# Shaping a minibinder for a viral prolyl 4-hydroxylase domain protein

The target is a Leucotheavirus protein containing a prolyl 4-hydroxylase alpha subunit Fe(2+) 2OG dioxygenase domain.

Target sequence: MRRVKIIDNVISPSYQNYIEQIFKSDFPWYFTEEISTPGDDPNSGFSHTIFNSEKKSPYFESVLPIVLQATDVNEVLRIRAGMFVRNQNDVDHKKHIDLPDQKHYVMLYYISDSDGPTNIYHEDDVEQVHPKKGRAVIFPGEYYHSSSCPREYKTRMVLNYNFL

Starting minibinder, 68 residues: MEDFTLEELEKLGDKSYEEILKEFNKYLVKKYGILFPVPGLEKEEDKIEILLEIAKIKYKYLKRKEEK

The site spans two target helices, one bearing Ser14, Tyr15 and Tyr18, the other Glu61, Pro65 and Leu68. The binder covers them with its third helix and the preceding loop. All structures and binding effects here are computed, not measured.

Each step alters the template, meaning the best design so far, and substitutions carry forward only where stated.

## The third helix and its surroundings

Problem 1. Binder Glu49 hydrogen-bonds to target Ser14, Ile50 touches target Ser14, Tyr15 and Tyr18, and Arg64 pairs with target Asp72. What is the net effect of aspartate, arginine and glycine in their respective places?

Solution. A large predicted loss, with no reliable pose. Burying arginine's charge among tyrosines may contribute.

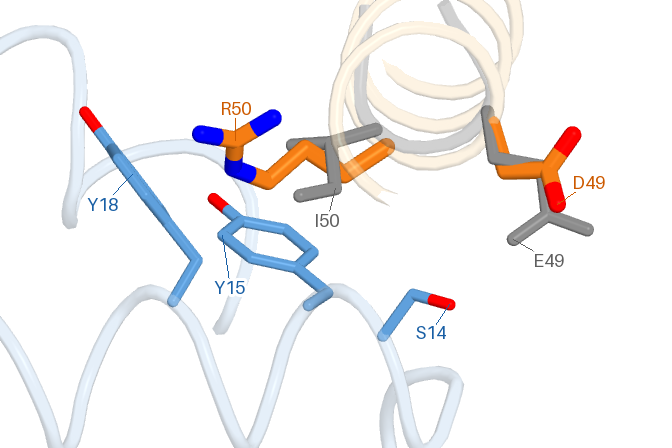
Arginine for Ile50 and aspartate for Glu49 (old side chains gray, new orange) near target Ser14, Tyr15 and Tyr18 (blue). Each close-up shows one of several predicted models, with close polar atoms joined by dashes; the text goes by what most predictions agree on, which may be fewer bonds.

Problem 2. Does methionine in place of Ile54, which touches target Tyr15 and Pro65, damage the interface?

Solution. No, predicted binding holds. Methionine keeps both partners and adds target Tyr18, without evident benefit.

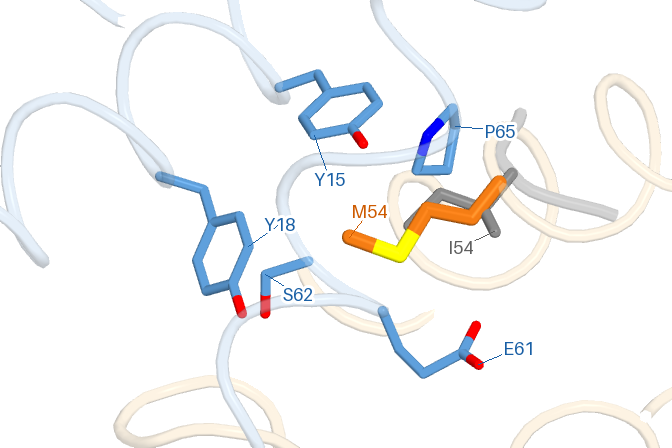
Methionine for Ile54 near target Tyr15, Tyr18 and Pro65.

Problem 3. Valine replaces that same Ile54, while tyrosine and leucine replace Lys58 and Arg64, the salt-bridge partners of target Glu61 and Asp72. Improvement or liability?

Solution. Neither, in the model. Valine keeps isoleucine's contacts, Leu64 disengages, and Tyr58 meets target Leu64, Pro65 and Leu68. Hydrophobic contact may offset the lost bridges.

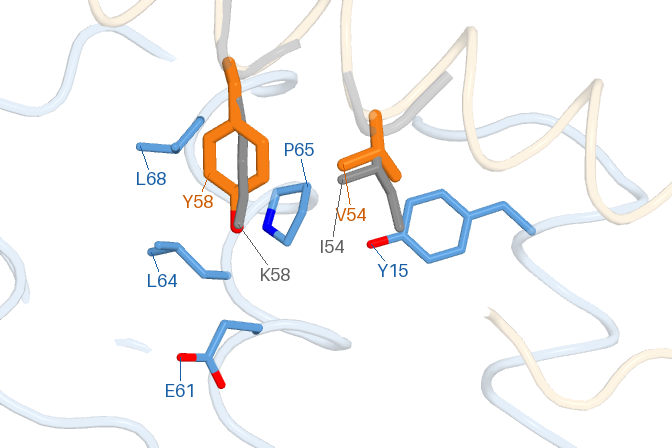
Tyrosine for Lys58 and valine for Ile54 near target Tyr15, Leu64 and Pro65.

Problem 4. What does lysine in place of Glu23, a second-helix residue without lasting target contact, do to binding?

Solution. Nothing notable is predicted. Lysine also stays clear of the target.

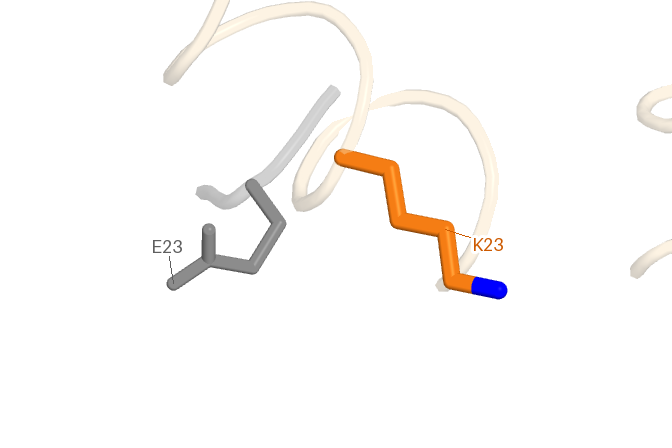
Lysine for Glu23, with no target residue nearby.

## The loop and the helix face

Problem 5. The binder loop's Val38 rests on target Tyr18, Gln21 and Ile22. Is alanine in its place positive, negative or null for affinity?

Solution. Null, as computed. Alanine only grazes target Tyr18, but binder Phe36 and Pro37 engage that residue, perhaps compensating.

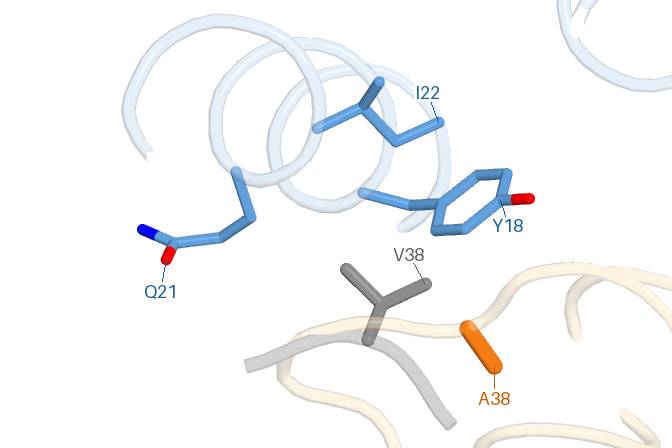
Alanine for Val38 near target Tyr18, Gln21 and Ile22.

Problem 6. Target Tyr18 hydrogen-bonds to binder Leu35's backbone and touches binder Leu41. Does affinity improve with phenylalanine in place of Leu41 and tyrosines in place of Leu35 and Arg64, target Asp72's partner?

Solution. No, predicted affinity drops. Tyr64 touches target Asp72 and hydrogen-bonds to Asn74, but both loop positions release Tyr18, a plausible cause.

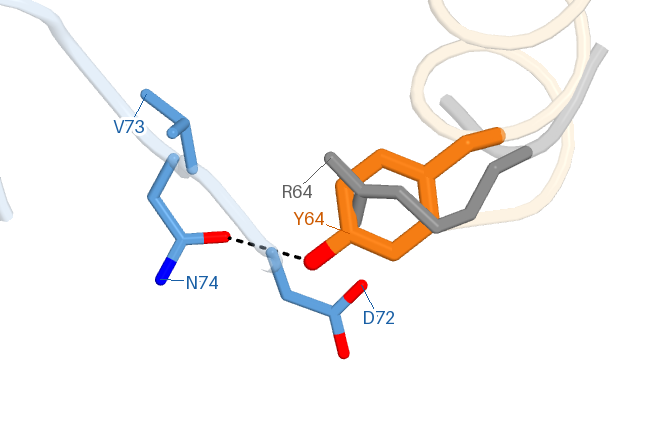
Tyrosine for Arg64 near target Asp72 and Asn74.

Problem 7. Binder Glu53 hydrogen-bonds to target Ser12 and touches Tyr15. What is the net effect of lysine there, with glutamine replacing Glu49 (on target Ser14) and alanine again replacing Val38?

Solution. A large computed loss, and the pose is uncertain. Alanine alone is tolerated, so suspicion falls on replacing the glutamates.

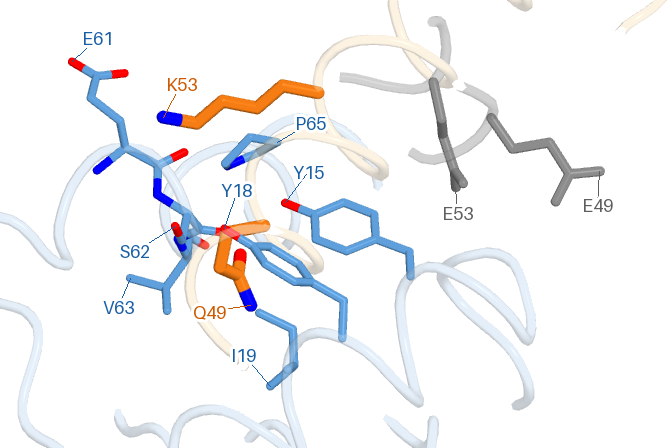
Lysine for Glu53 and glutamine for Glu49, overlaid on the template's pose, with target Tyr15, Tyr18 and Glu61.

Problem 8. Does leucine in place of Ile57, which nestles against target Pro65, Leu68 and Gln69, damage the interface?

Solution. Yes, predicted binding suffers. No trustworthy pose shows why, but since these residues are isomers, shape probably matters.

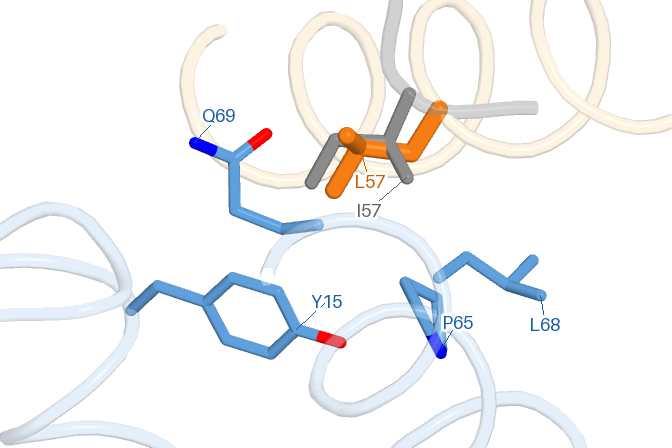
Leucine for Ile57 near target Pro65, Leu68 and Gln69.

Problem 9. Leucine replaces Phe36, which brushes target Tyr18; tyrosine replaces the loop's unengaged Glu44; methionine replaces Lys58, target Glu61's partner. Improvement or liability?

Solution. A large predicted improvement, and this becomes the template. Leu36 meets target Glu61, Tyr44 covers target Tyr18 and Gln21, and Met58 lies on target Leu64 and Pro65. Burying more nonpolar surface probably helps, though the individual contributions are not separated.

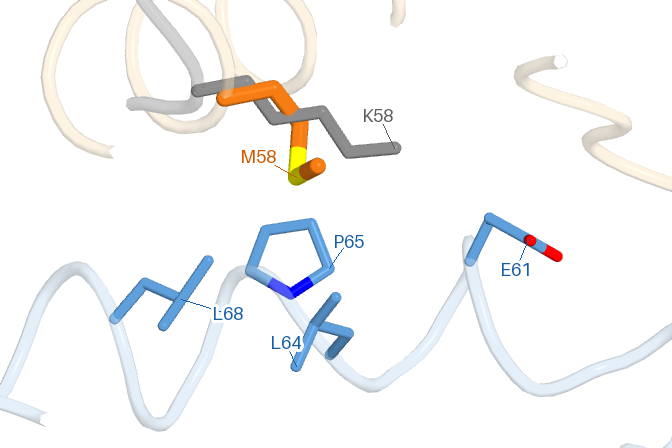
Methionine for Lys58 near target Glu61, Leu64 and Pro65.

## The centre of the site and its rim

Problem 10. Lysine replaces Tyr44 (on target Tyr18 and Gln21), asparagine replaces Ile57 (on target Pro65, Leu68 and Gln69), and serine replaces Lys68 (hydrogen-bonded to target Asn74). What happens to binding?

Solution. It weakens greatly in the model. Lys44 only skims the surface, Asn57 loses target Leu68, and Ser68 disengages. Lost hydrophobic contact is a likely cost.

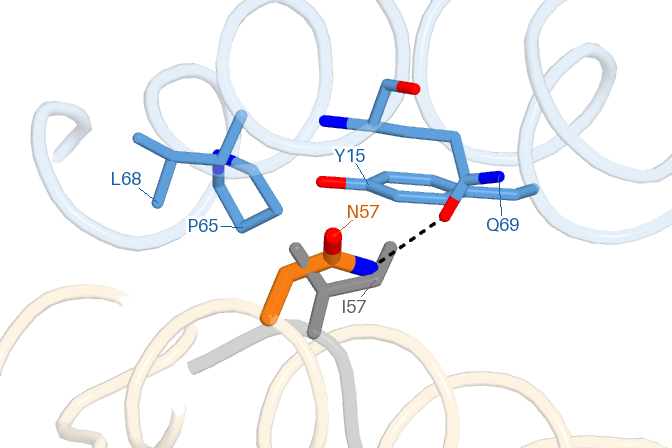
Asparagine for Ile57 near target Pro65, Leu68 and Gln69.

Problem 11. Phenylalanine and aspartate now replace the same Tyr44 and Ile57. Tyrosine replaces Pro39, which touches target Pro58 and Tyr59 and hydrogen-bonds to Tyr18 through its own backbone. Positive, negative or null?

Solution. Strongly negative, by prediction. Most contacts persist, though Tyr39 loses target Pro58. Asp57 hydrogen-bonds to target Gln69, but burying its charge may cost more than that returns.

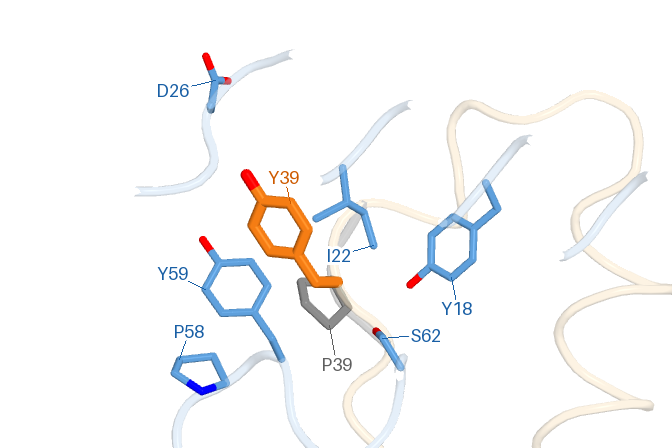
Tyrosine for Pro39 near target Tyr18, Pro58 and Tyr59.

Problem 12. Does affinity improve with glutamine in place of Glu53, target Ser12's partner, plus methionine and glutamate in place of the loosely engaged Val38 and Lys65?

Solution. No, computed affinity falls steeply. Gln53 retains the hydrogen bonds, Met38 meets target Glu61, and Glu65 grazes target Val73. Altered charges may matter, as may binder Met58 and Tyr61 losing some packing.

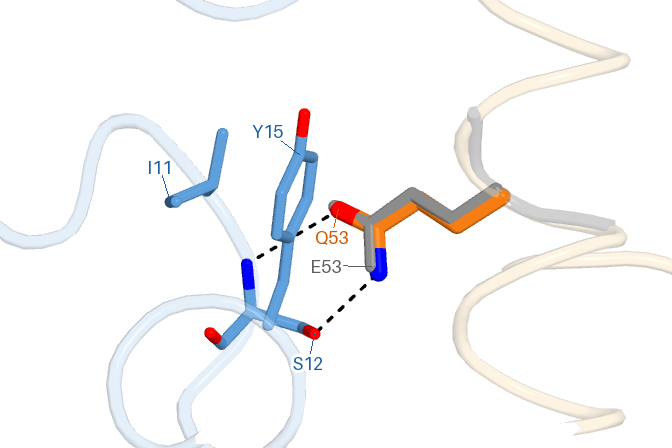
Glutamine for Glu53 near target Ser12 and Tyr15.

Problem 13. Asparagine replaces the loosely engaged Val38, serine replaces Tyr44 (on target Tyr18 and Gln21), and valine replaces Tyr61 (on target Leu68 and Val73). What is the net effect?

Solution. A large predicted loss. Asn38 and Ser44 make no lasting contact, and Val61 reaches only target Leu68. Small side chains probably cannot cover what the rings do.

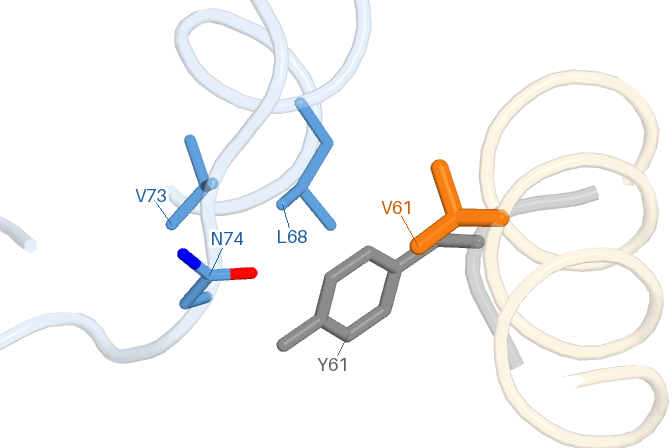
Valine for Tyr61 near target Leu68 and Val73.

Problem 14. On this template, does methionine in place of Ile54, between target Tyr15 and Pro65, damage the interface?

Solution. Yes, modelled binding suffers. Methionine keeps both partners and adds target Ser62, so the contacts do not explain the loss. A substitution's effect apparently depends on its template.

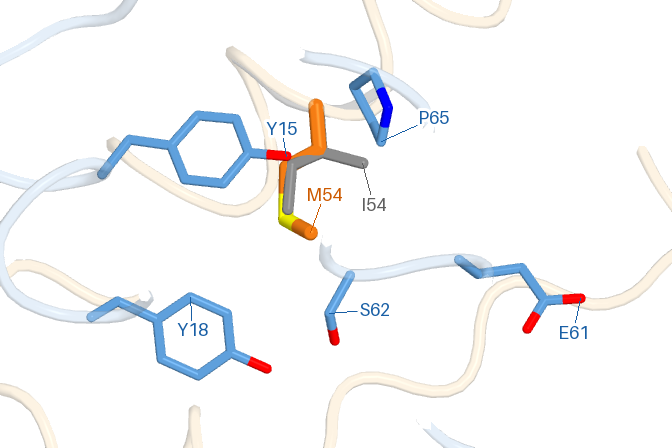
Methionine for Ile54 near target Tyr15, Ser62 and Pro65.

Problem 15. Glutamine replaces Pro37 (on target Glu61), glutamate replaces Leu41 (on target Tyr18), and leucine replaces Ile50 (on target Ser14, Tyr15 and Tyr18). Improvement or liability?

Solution. A severe predicted liability. Leu50 loses target Ser14, Gln37 merely brushes target Tyr18, and binder Glu41 and Tyr44 disengage, suggesting an unseated loop.

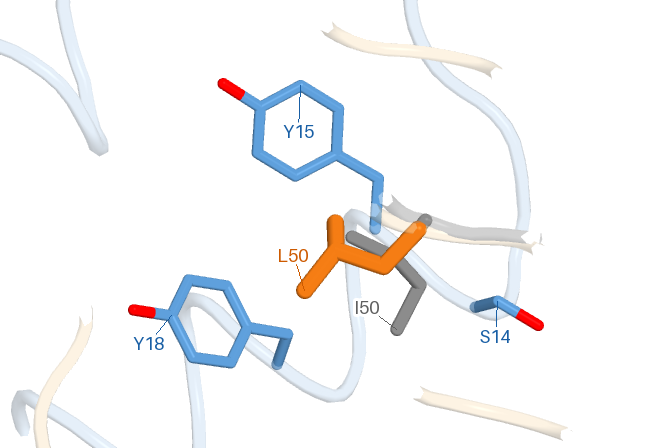
Leucine for Ile50 near target Ser14, Tyr15 and Tyr18.

Problem 16. Phenylalanine replaces Leu36 (on target Glu61), aspartate replaces Glu53 (on target Ser12 and Tyr15), and tryptophan replaces Ile54 (on target Tyr15 and Pro65). What does this do to binding?

Solution. Predicted binding weakens sharply. Phe36 grazes target Glu61, whose backbone gains a hydrogen bond from Trp54. Asp53 still bonds to target Ser12 but loses its backbone and Tyr15. Aspartate may be too short, or tryptophan too bulky.

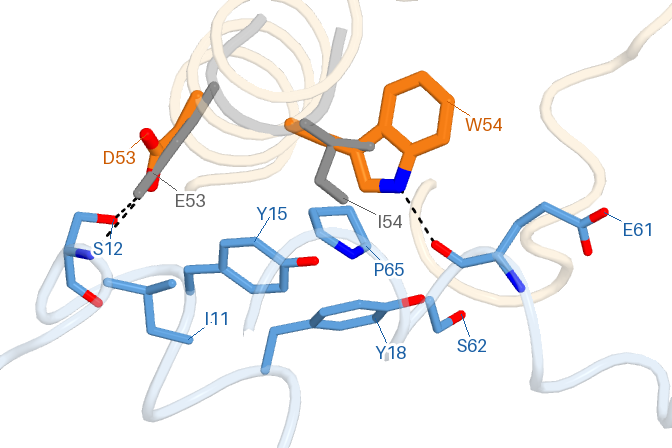
Tryptophan for Ile54 and aspartate for Glu53 near target Ser12, Tyr15 and Glu61.

## Around target Glu61 and Leu64

Problem 17. How would you rate asparagine in place of Gly40, a loop residue just grazing target Tyr18?

Solution. Null for predicted affinity. Asn40 finds no steady partner, while binder Pro39 gains contacts that may offset losses elsewhere in the loop.

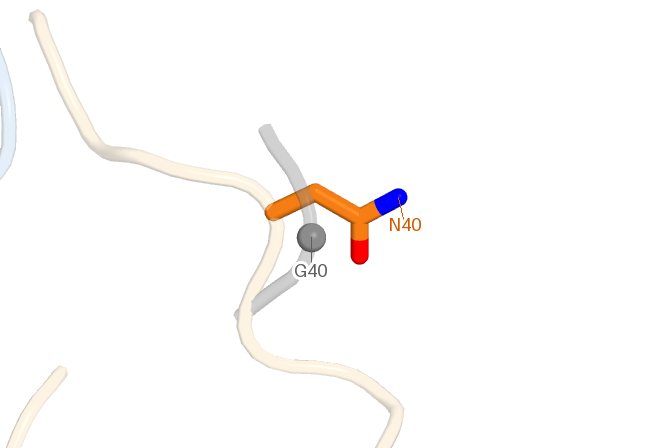
Asparagine for Gly40, with the old binder overlaid on the new pose and no target residue nearby.

Problem 18. Does phenylalanine in place of Met58, which lies on target Leu64 and Pro65, improve affinity?

Solution. No, expected affinity drops. The ring adds target Leu68, but binder Pro37 leaves target Glu61. Flexible methionine may fit better beside the loop.

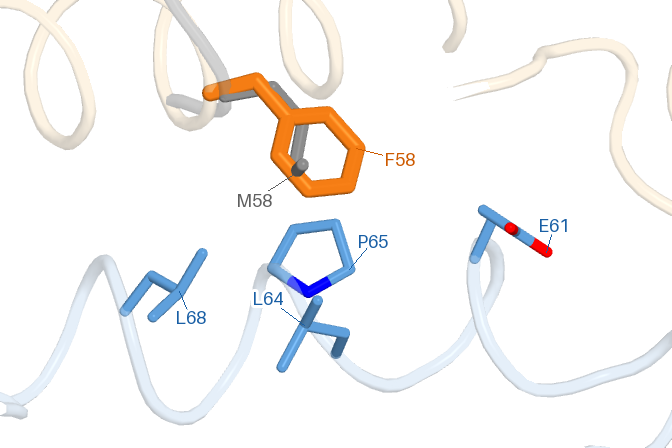
Phenylalanine for Met58 near target Leu64, Pro65 and Leu68.

Problem 19. What is the net effect of phenylalanine alone in place of Leu36, which touches target Glu61?

Solution. A predicted gain, and this becomes the template. Phe36 spans target Glu61, Leu64 and Pro65, probably covering the patch more fully. This suggests that step 9 gains despite its leucine, and that step 16 loses through its helix substitutions.

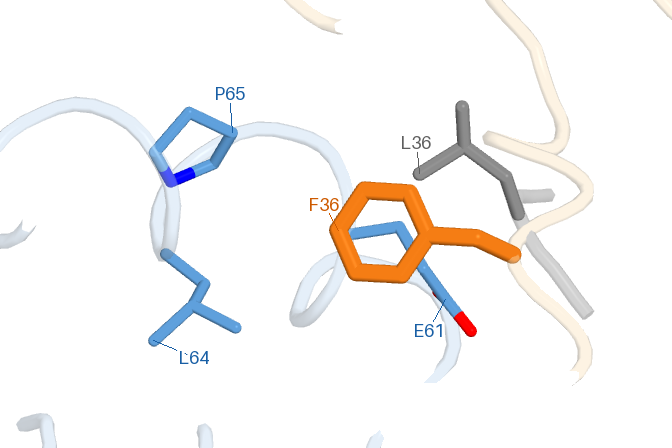
Phenylalanine for Leu36 near target Glu61, Leu64 and Pro65.

## The whole interface

The best design overall comes from step 19: MEDFTLEELEKLGDKSYEEILKEFNKYLVKKYGILFPVPGLEKYEDKIEILLEIAKIMYKYLKRKEEK

It carries tyrosine in place of Glu44 and methionine in place of Lys58, and is predicted to bind far better than the start, with a confidently modelled interface.

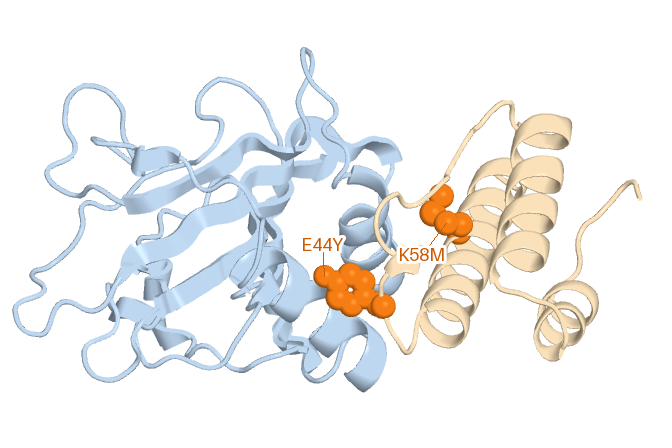
The final complex, with the target pale blue, the binder pale orange, and binder Tyr44 and Met58 as orange spheres.

The predictions favor a binder helix with isoleucines at 50, 54 and 57 against target Tyr15, Pro65 and Leu68, and a flexible, nonpolar methionine at 58. On either side, they favor Glu53 reaching target Ser12 and an aromatic Tyr61 reaching target Val73. In the loop they favor Phe36 over target Leu64 and Pro65, with Leu41 and Tyr44 against target Tyr18. Support for binder positions 41, 44, 50, 53 and 61 comes only from combined substitutions.

Binder positions 23, 38 and 40 tolerate the single substitutions tried. The predictions disfavor charged or polar residues at the hydrophobic contacts, small replacements for the rings, and reshaping positions 54, 57 or 58, even where that adds contacts.